# Editing a nanobody against an N6-adenine methyltransferase

The starting design is a nanobody whose CDR loops rest on helices and neighbouring loops of a eukaryotic N6-adenine methyltransferase. All structures here are computed, so every effect on binding is a prediction rather than a measurement.

Target: MDSPNEPVASVMDIPRKNRFLARTREKWELNQYWYAPSTIAMLTKEIEEHATKVAFLSTPSVWFSLDNQEIKQRSFFFDVDIQWEKHSNFVNWNYNQPTQIEVKMHHEFDCVVIDPPFVTSEVWAKYAEATLLLLKDGGKIILSTIPENAQILKQMLNVEPQTFQPSVPHLVYQYKFFTNYNSTNFSSVNPEVESC

Starting nanobody: EVQLVESGGGLVQPGRSLTLSCAASGFDIEFGYMGWYRQAPGKQRELVAAILISLKLYADSVKGRFTISRDNAKNSIYLQMNSLRPEDTALYYCARLPPFYTEEGAVWGQGTQVTVSS

The two are predicted to dock like this:
């Protein structure tokens, strides 16, 4: 749970602490790599400004980090990691069976947030299929992946890369964020990620 | 350039089967959104079947009788039409759809005629 609303564009102390990161280790056998606290804070800010009911696909750190309790209560996180199997907002979901989603959840979400454990086109296609079932017409997509996926993800999900780059401390590749809408927050440079 | 070429239409008797093919060029169909539409004389064009990456959708009027499929090696989609009825008579179009399968921005083939009559 990070600090209150600080200006994002120039202030580096927005994220002071994240309770999810303090309590939840990356399970490398599941290919879990968590965003840095400041990146989670930017994501939660963007989500709380623009969404009301969110599906978090393999992004539990972001759901747990939401401050707005109404959005949090309406939203669900989808993951194969059964450590959360008793949590009421958890959906036990395996991306290899991407369409195994209860019909009551179909087309119910105005935003989907996606960070798959792998970056291949095959895996992205599975996450895209789940997104097709979950997202309302006109819904928003936020995802992160390697920049080489830009063309295929434009084809699958109509997303484009954004200026704000995620910080993922233990990932050796530099990801980009992609959205299917214009975002003021994601138009700024992430000061934690070196740029030329 | 994106091009779609339909084939396989013809005259068939009610109760028989027919397979339509659509060869695509200018893009890979494997992770795309593709559909079959049909238009009978005097009617609006309607969706018959779609394949959205791997998800398959069917119009109620054809469920259980028609099957859409994809062959990535041939960059083609197919429509297997079984138990054909006179009301299936129409010009059938292959389409490349934008994401989330809206018809705005679709690329259409020239169409192939299917006629079902005794």
């Amino acid at each position: 749970m990070d600090s209150p609303n600080e200006p994002v564009a120039s202030v580096m102390d927005i994220p002071r602490k994240n309770r999810f990161l303090a309590r939840t280790r990356e399970k490398w056998e599941l290919n879990q790599y968590w965003y840095a606290p400041s990146t989670i804070a930017m994501l939660t800010k963007e989500i709380e400004e623009h969404a009301t009911k969110v599906a978090f696909l393999s992004t539990p750190s972001v759901w747990f980090s939401l401050d707005n309790q109404e959005i949090k209560q309406r939203s669900f996180f989808f993951d194969v990691d059964i450590q959360w199997e008793k949590h009421s907002n958890f959906v036990n979901w395996n991306y290899n069976q991407p369409t195994q989603i209860e019909v009551k959840m179909h087309h119910e979400f105005d935003c989907v947030v996606i960070d798959p454990p792998f970056v291949t086109s095959e895996v992205w296609a599975k996450y895209a299929e789940a997104t097709l079932l979950l997202l309302k017409d006109g819904g928003k997509i936020i995802l992160s992946t390697i920049p080489e996926n830009a063309q295929i993800l434009k084809q699958m999900l109509n997303v484009e890369p954004q200026t704000f780059q995620p910080s993922v401390p233990h990932l050796v590749y530099q990801y980009k964020f992609f959205t299917n809408y214009n975002s003021t927050n994601f138009s700024s440079v992430n000061p934690e990620v070196e740029s030329c | 350039e994106v091009q779609l070429v339909e084939s396989g239409g013809g005259l068939v008797q009610p109760g028989r089967s027919l397979t339509l093919s659509c060869a695509a060029s200018g893009f890979d169909i494997e992770f795309g959104y593709m559909g079959w539409y049909r238009q009978a004389p005097g009617k609006q064009r309607e969706l018959v079947a779609a394949i959205l990456i791997s998800l398959k959708l069917y119009a109620d009027s054809v469920k259980g009788r028609f099957t859409i499929s994809r062959d990535n090696a041939k960059n083609s989609i197919y429509l297997q039409m079984n138990s054909l009825r006179p009301e299936d008579t129409a010009l059938y179009y292959c389409a490349r759809l934008p994401p989330f399968y809206t018809e705005e921005g679709a690329v259409w083939g020239q169409g192939t005629q299917v006629t079902v009559s005794s």

Numbering runs sequentially along each chain, not by an antibody scheme. In CDR1, D28 hydrogen-bonds to target Q155, while F31 and Y33 lie against target M156. In CDR2, I53, S54 and L55 gather around target E129. In CDR3, P99 meets target M156, L157 and N158, and F100 occupies a hydrophobic patch formed by target L132, L135, I141 and L157.

## Round 1: Y33W, I53D, P99H

Together, Y33W, I53D and P99H are predicted to be very harmful. The variant cannot be placed reliably on the target. One possible cause is that aspartate brings a negative charge to where I53 lay against target E129.

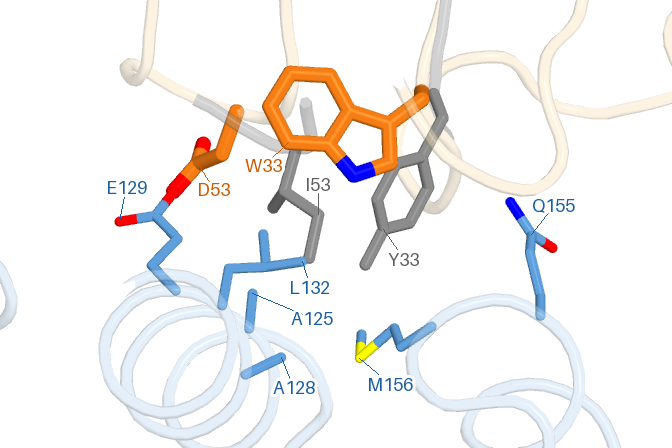
Y33W and I53D overlaid on the earlier pose near target E129, L132 and M156, with old side chains gray, new ones orange and target residues blue. The close-ups each come from a single predicted structure, whose polar contacts are dashed; a bond that most other predictions lack is treated as absent in the text.

## Round 2: P98Y, F100G

With P98Y and F100G, predicted affinity rises, and both are carried forward. P98 had no stable contact, whereas Y98 lies against target L157 and N158. G100 gives up the hydrophobic patch but forms a backbone-to-backbone hydrogen bond with target G138. The nanobody shifts, bringing its L52 onto target A128 and L132. Removing the ring may let the backbone approach, though neither edit is tested alone.

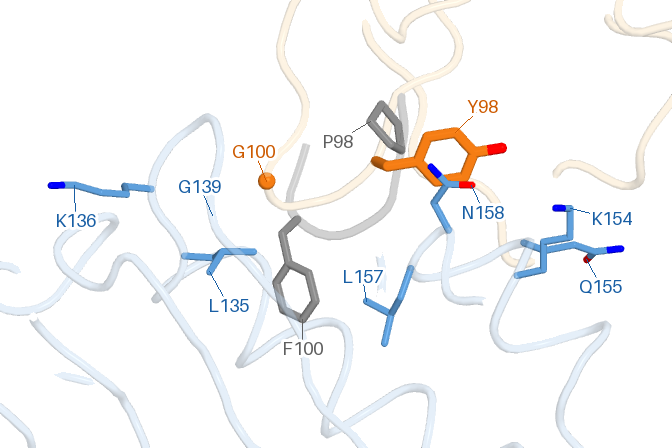
F100G and P98Y near target L135, L157 and N158, with the old binder overlaid on the new pose.

## Round 3: G100K, T102A

The G100K, T102A variant comes out far behind the best design so far in the prediction, with no dependable pose. T102 had no stable contact to lose, so suspicion falls on lysine disturbing the backbone bond to target G138.

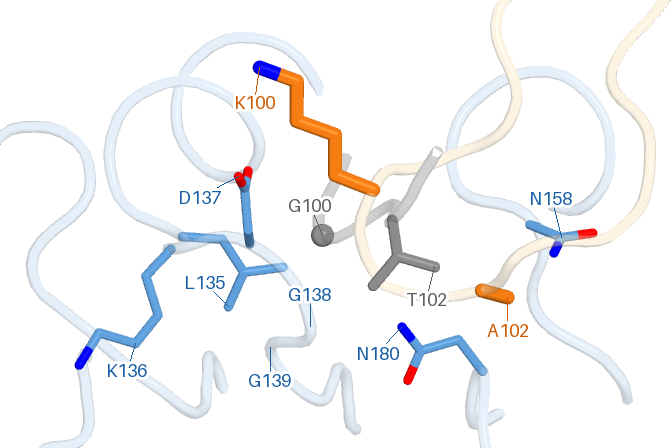
G100K and T102A beside target D137, G138 and N158.

## Round 4: G32A, I53V, Y98R

G32A, I53V and Y98R are expected to give a much weaker binder. Its placement is uncertain, but the edits may disrupt the packing of I53 against target A125 and E129, and of Y98 against target L157 and N158.

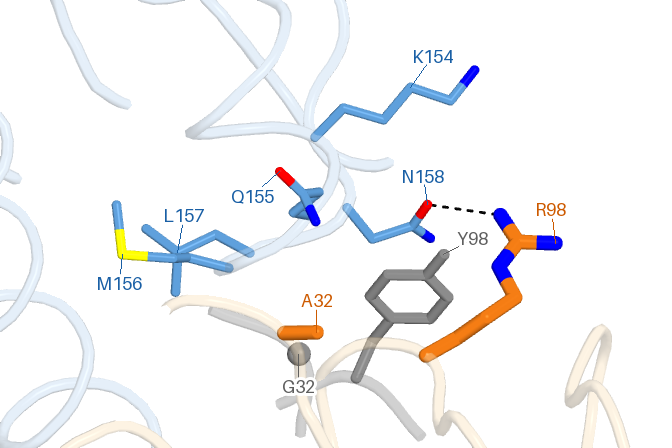
Y98R and G32A near target Q155, L157 and N158.

## Round 5: Y33F, I53F, S54G, T102N

Y33F, I53F, S54G and T102N are predicted to be harmless but no improvement, and are not kept. F33 still meets target L132, suggesting the hydroxyl is dispensable. F53 additionally reaches target M156, perhaps offsetting the hydrogen bonds to target E129 lost from the S54 side chain and L55 backbone.

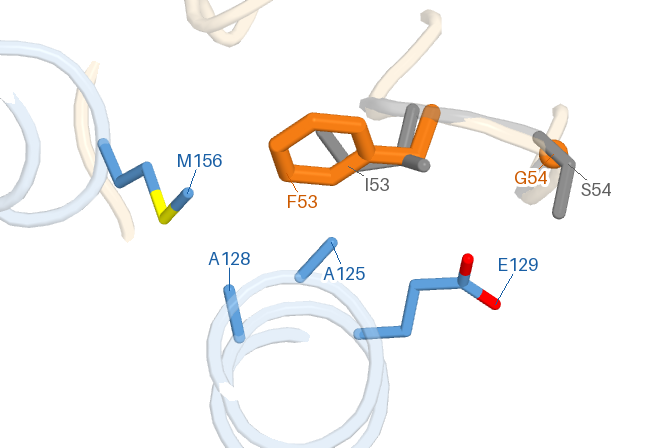
I53F and S54G near target A125, E129 and M156.

## Round 6: L55K, Y98N, P99M, G100T

Predicted affinity falls steeply with L55K, Y98N, P99M and G100T. No reliable pose emerges. Lysine probably suits target L132 and L133 less well than leucine did, and the CDR3 stretch touching target L157 and G138 is rewritten too.

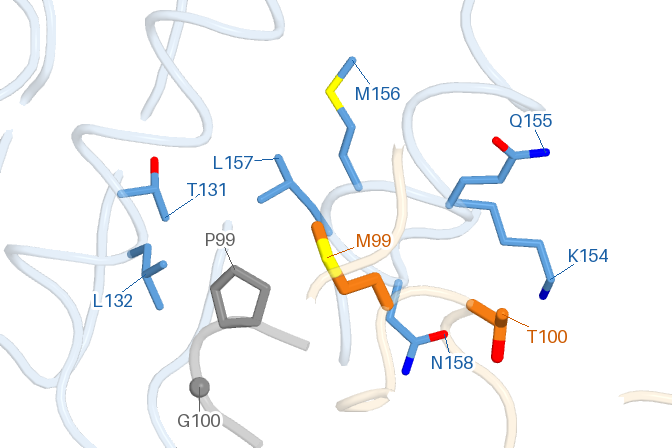
P99M and G100T superposed on the earlier pose, near target L132, L157 and N158.

## Round 7: D28T, Y33Q, Y101S

The modelled interface improves with D28T, Y33Q and Y101S, making this the best design so far. The backbones of T28 and E30 now hydrogen-bond to target Q155, which D28 only grazed. These bonds may outweigh Q33 losing most of the contact with target L132. S101, like the tyrosine before it, stays peripheral.

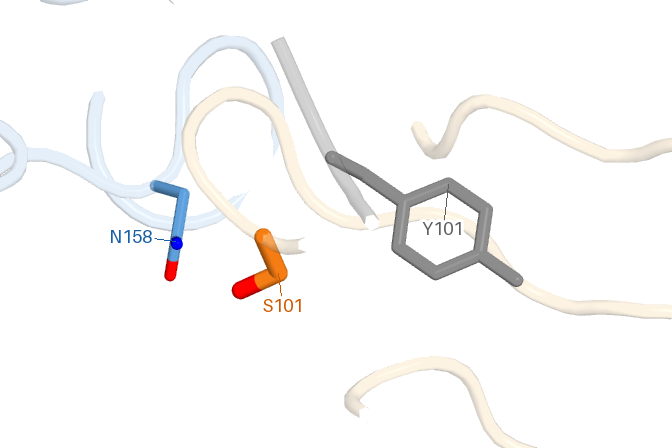
Y101S beside target N158.

## Round 8: T28S, L52I, L55S, P99L

T28S, L52I, L55S and P99L are predicted to be severely harmful. Without a trustworthy pose, the cause is uncertain. Serine removes nonpolar surface that met target L133, and replacing P99 may loosen the loop lying on target L132 and L157.

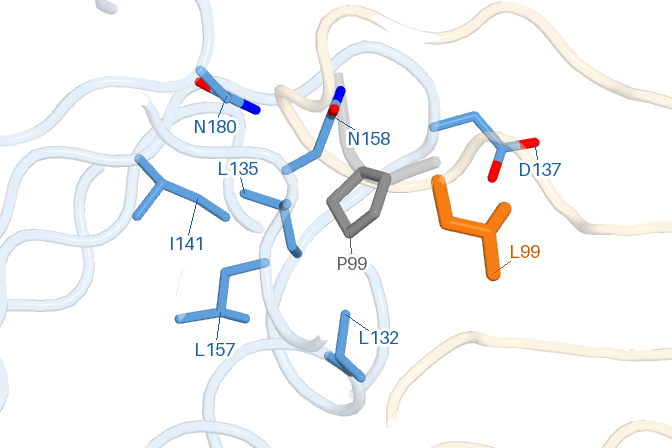
P99L overlaid on the earlier pose, among target L132, L135 and L157.

## Round 9: Q33Y, I53V, K56T

Q33Y, I53V and K56T come out behind in the prediction. Y33 regains target L132, but the shorter V53 touches target A125 and E129 while losing A128, L132 and M156. The CDR1 bonds to target Q155 also disappear, and either loss could matter. Binder position 56 remains uninvolved.

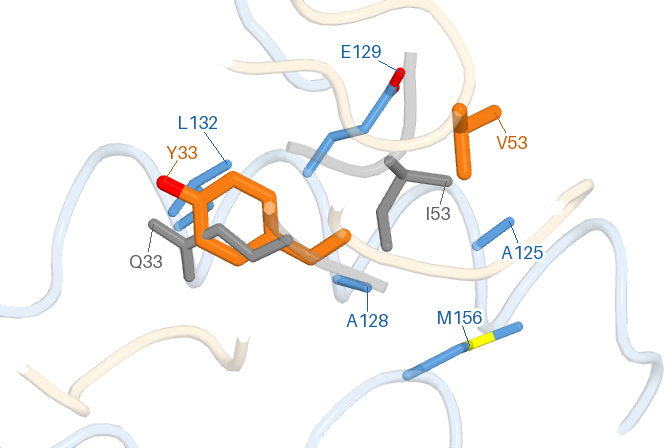
I53V and Q33Y near target A125, E129 and L132.

## Round 10: E30L, Q33E, I53H

A far weaker binder is expected from E30L, Q33E and I53H. It finds no convincing placement. Glutamate near target L132 and a polar ring in place of I53 may both suit this largely nonpolar surface poorly.

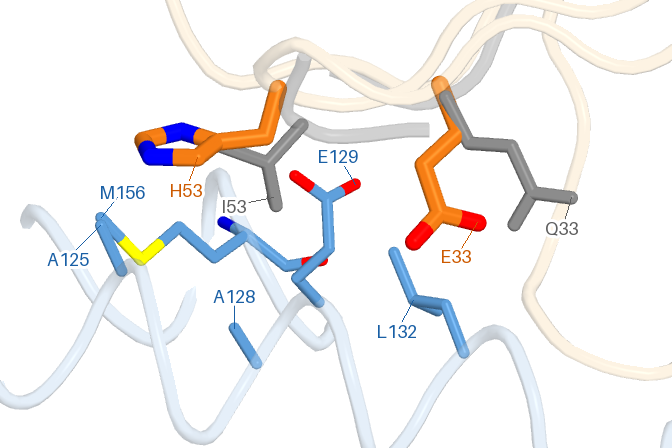
I53H and Q33E superposed on the earlier pose, near target E129, L132 and M156.

## Round 11: E30L, F31M, G32H, L55Y

After E30L, F31M, G32H and L55Y, predicted affinity falls sharply. The pose is unresolved, so contacts cannot assign blame. The edits remove the F31 ring from target I152 and M156 and may crowd the space L55 filled beside target L133.

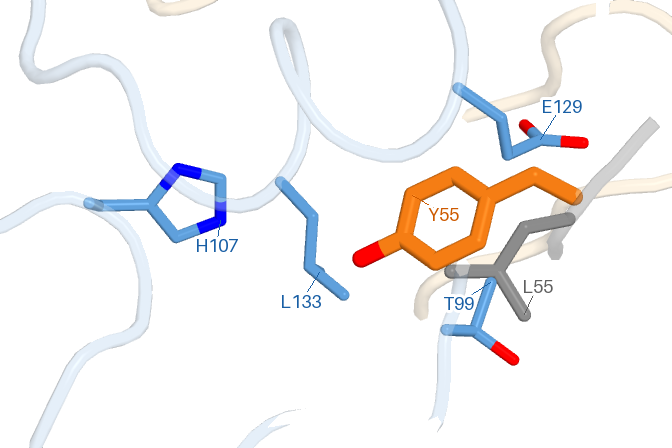
L55Y overlaid on the earlier pose, near target T99, E129 and L133.

## Round 12: E30H, I53Y, L57M

The modelled interface deteriorates greatly with E30H, I53Y and L57M. The nanobody shifts, and CDR1 loses its bonds to target Q155. Y53 meets target A125 and E129 but loses isoleucine's reach to target L132 and M156. A new contact between M57 and target L132 apparently cannot compensate.

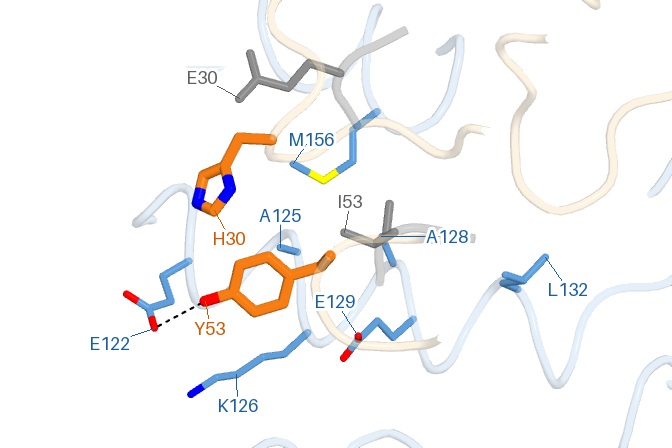
I53Y and E30H with target A125, E129 and M156.

## Round 13: G32A, Q33Y, I53V, Y98R

G32A, Q33Y, I53V and Y98R come out far behind in the prediction. R98 adds a hydrogen bond to target N158, Y33 meets target L132, and A32 stays marginal. However, V53 touches only target A125, again suggesting that valine covers this helix poorly.

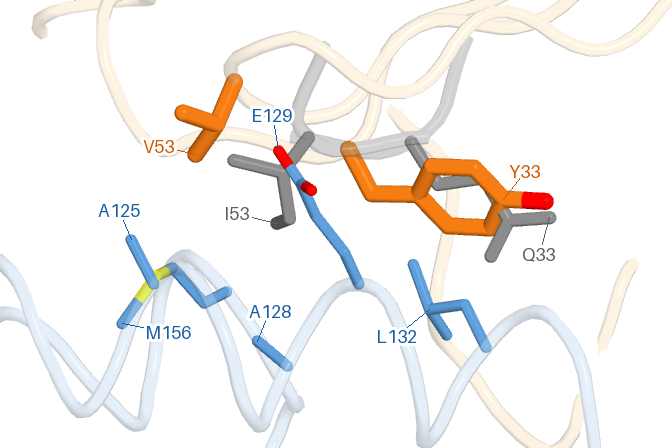
I53V and Q33Y beside target A125, L132 and M156.

## Round 14: L55V, Y98T

L55V with Y98T is predicted to be harmful. V55 keeps target T99 and E129 but no longer reaches L133, while T98 still touches target N158. The shorter reach, along with lost backbone bonds to target Q155 and N158, may explain the decline.

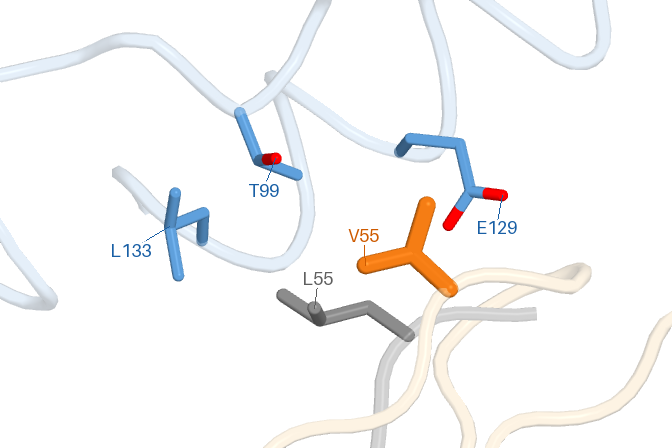
L55V near target T99, E129 and L133.

## Round 15: Q33Y, L52F, L97G, A106N

The variant with Q33Y, L52F, L97G and A106N is expected to be a stronger binder and becomes the best design so far. Where L52 touched target L132 and L133, F52 spans target A128, E129, L132 and M156. Y33 returns to target L132, and G100 regains target G138, although the CDR1 bonds to target Q155 go. The broad F52 ring plausibly helps, but G97 and N106, which make no stable contact, could contribute through loop shape.

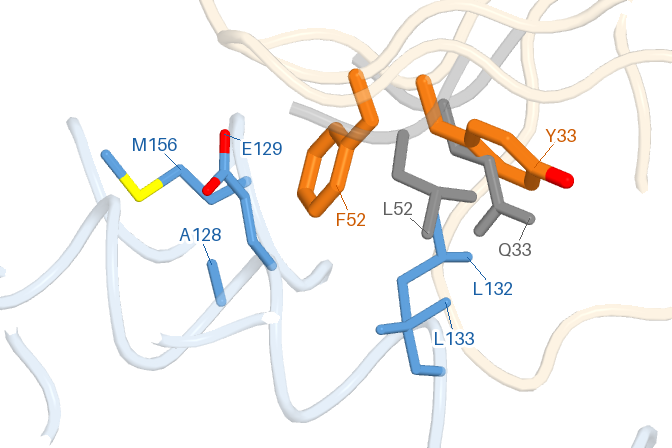
L52F and Q33Y near target A128, E129, L132 and M156.

## Round 16: F52I, R96Y, Y98F, P99G

Predicted affinity falls a long way with F52I, R96Y, Y98F and P99G. I52 retains only target L132, and Y96 replaces arginine's hydrogen bond to the target Q155 backbone with simple packing. F98 loses target L157, and G99 loses all of proline's contacts. The losses probably add up.

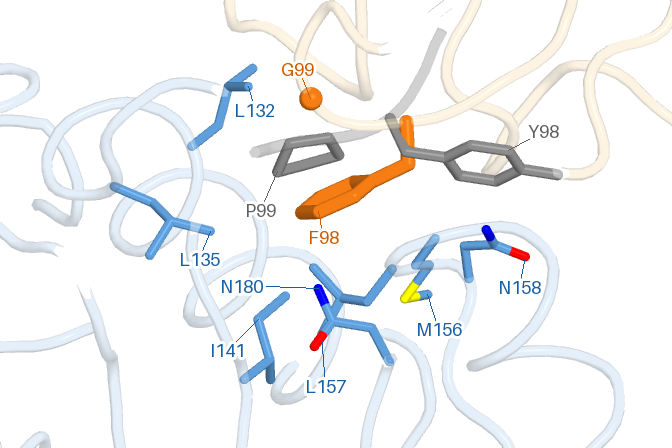
P99G and Y98F near target L132, L157 and N158.

## Round 17: F52I, Y98P, G100F, S101F

F52I, Y98P, G100F and S101F are predicted to be strongly harmful. The pose shifts as F100 returns to its original hydrophobic patch, without the bond to target G138. P98 and F101 make no lasting contact, and I52 holds only target L132. Filling the patch seems not to repay these losses.

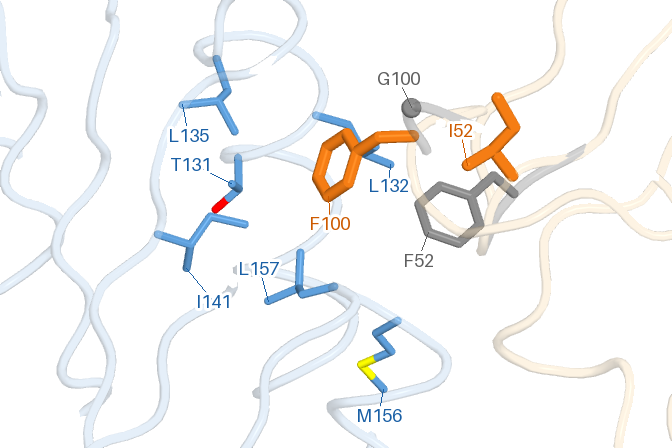
G100F and F52I near target L132, L135 and I141, with the old binder overlaid on the new pose.

## Round 18: T28K, I53M, P99E, G100Y

With T28K, I53M, P99E and G100Y, the modelled interface deteriorates badly. K28 and M53 keep their predecessors' contacts, which points toward CDR3. Charged E99 abandons target T131, L132 and L157, while Y100 loses the bond to target G138 and merely brushes target D137.

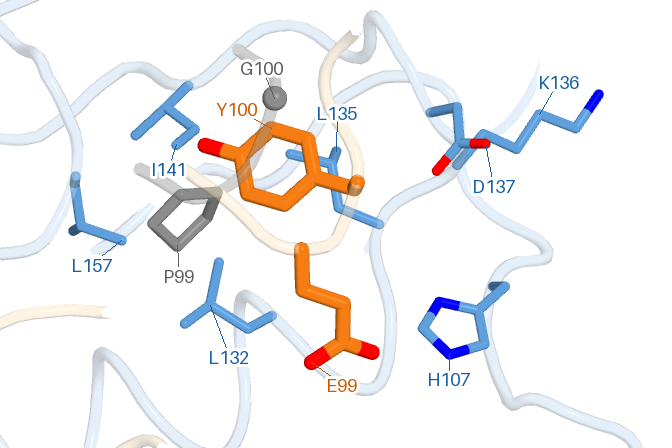
P99E and G100Y near target L132, D137 and L157, with the old binder superposed on the new pose.

## The final design: D28T, L52F, L97G, P98Y, F100G, Y101S, A106N

The round 15 design is the best overall. It comes out far ahead of the start in the prediction, with a confidently modelled interface.

Final nanobody: EVQLVESGGGLVQPGRSLTLSCAASGFTIEFGYMGWYRQAPGKQRELVAAIFISLKLYADSVKGRFTISRDNAKNSIYLQMNSLRPEDTALYYCARGYPGSTEEGNVWGQGTQVTVSS

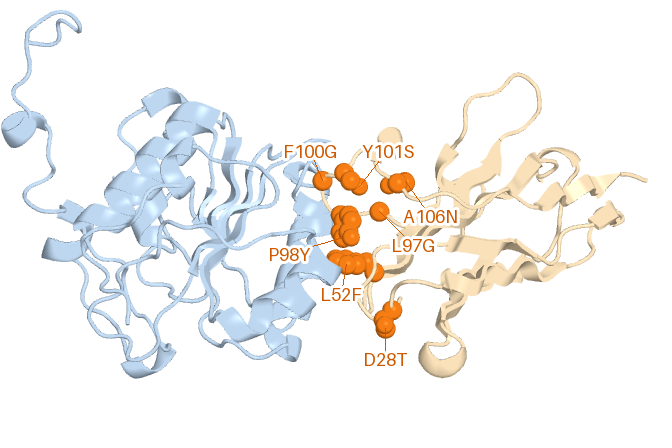
The final complex, with the target pale blue, the binder pale orange and side chains that differ from the start as orange spheres.

## What this target wants from a binder

The predictions favor nonpolar cover for the target helices around L132 and M156: aromatic rings at binder positions 31 and 52, isoleucine at 53 and leucine at 55. Y33 adds packing, although glutamine there also appears in an improved design. Polar contacts complete the site, with S54 and the L55 backbone bonding to target E129, and R96 to the backbone of target Q155.

In CDR3, they favor Y98 against target L157 and N158, P99 against target L132 and L157, and a glycine at 100 whose backbone meets target G138.

They disfavor valine or aspartate at binder position 53, smaller or charged residues at 55, isoleucine at 52, and disruption of Y98, P99 and G100 once these are in place. Because every variant combines edits, these preferences are inferences from patterns across designs.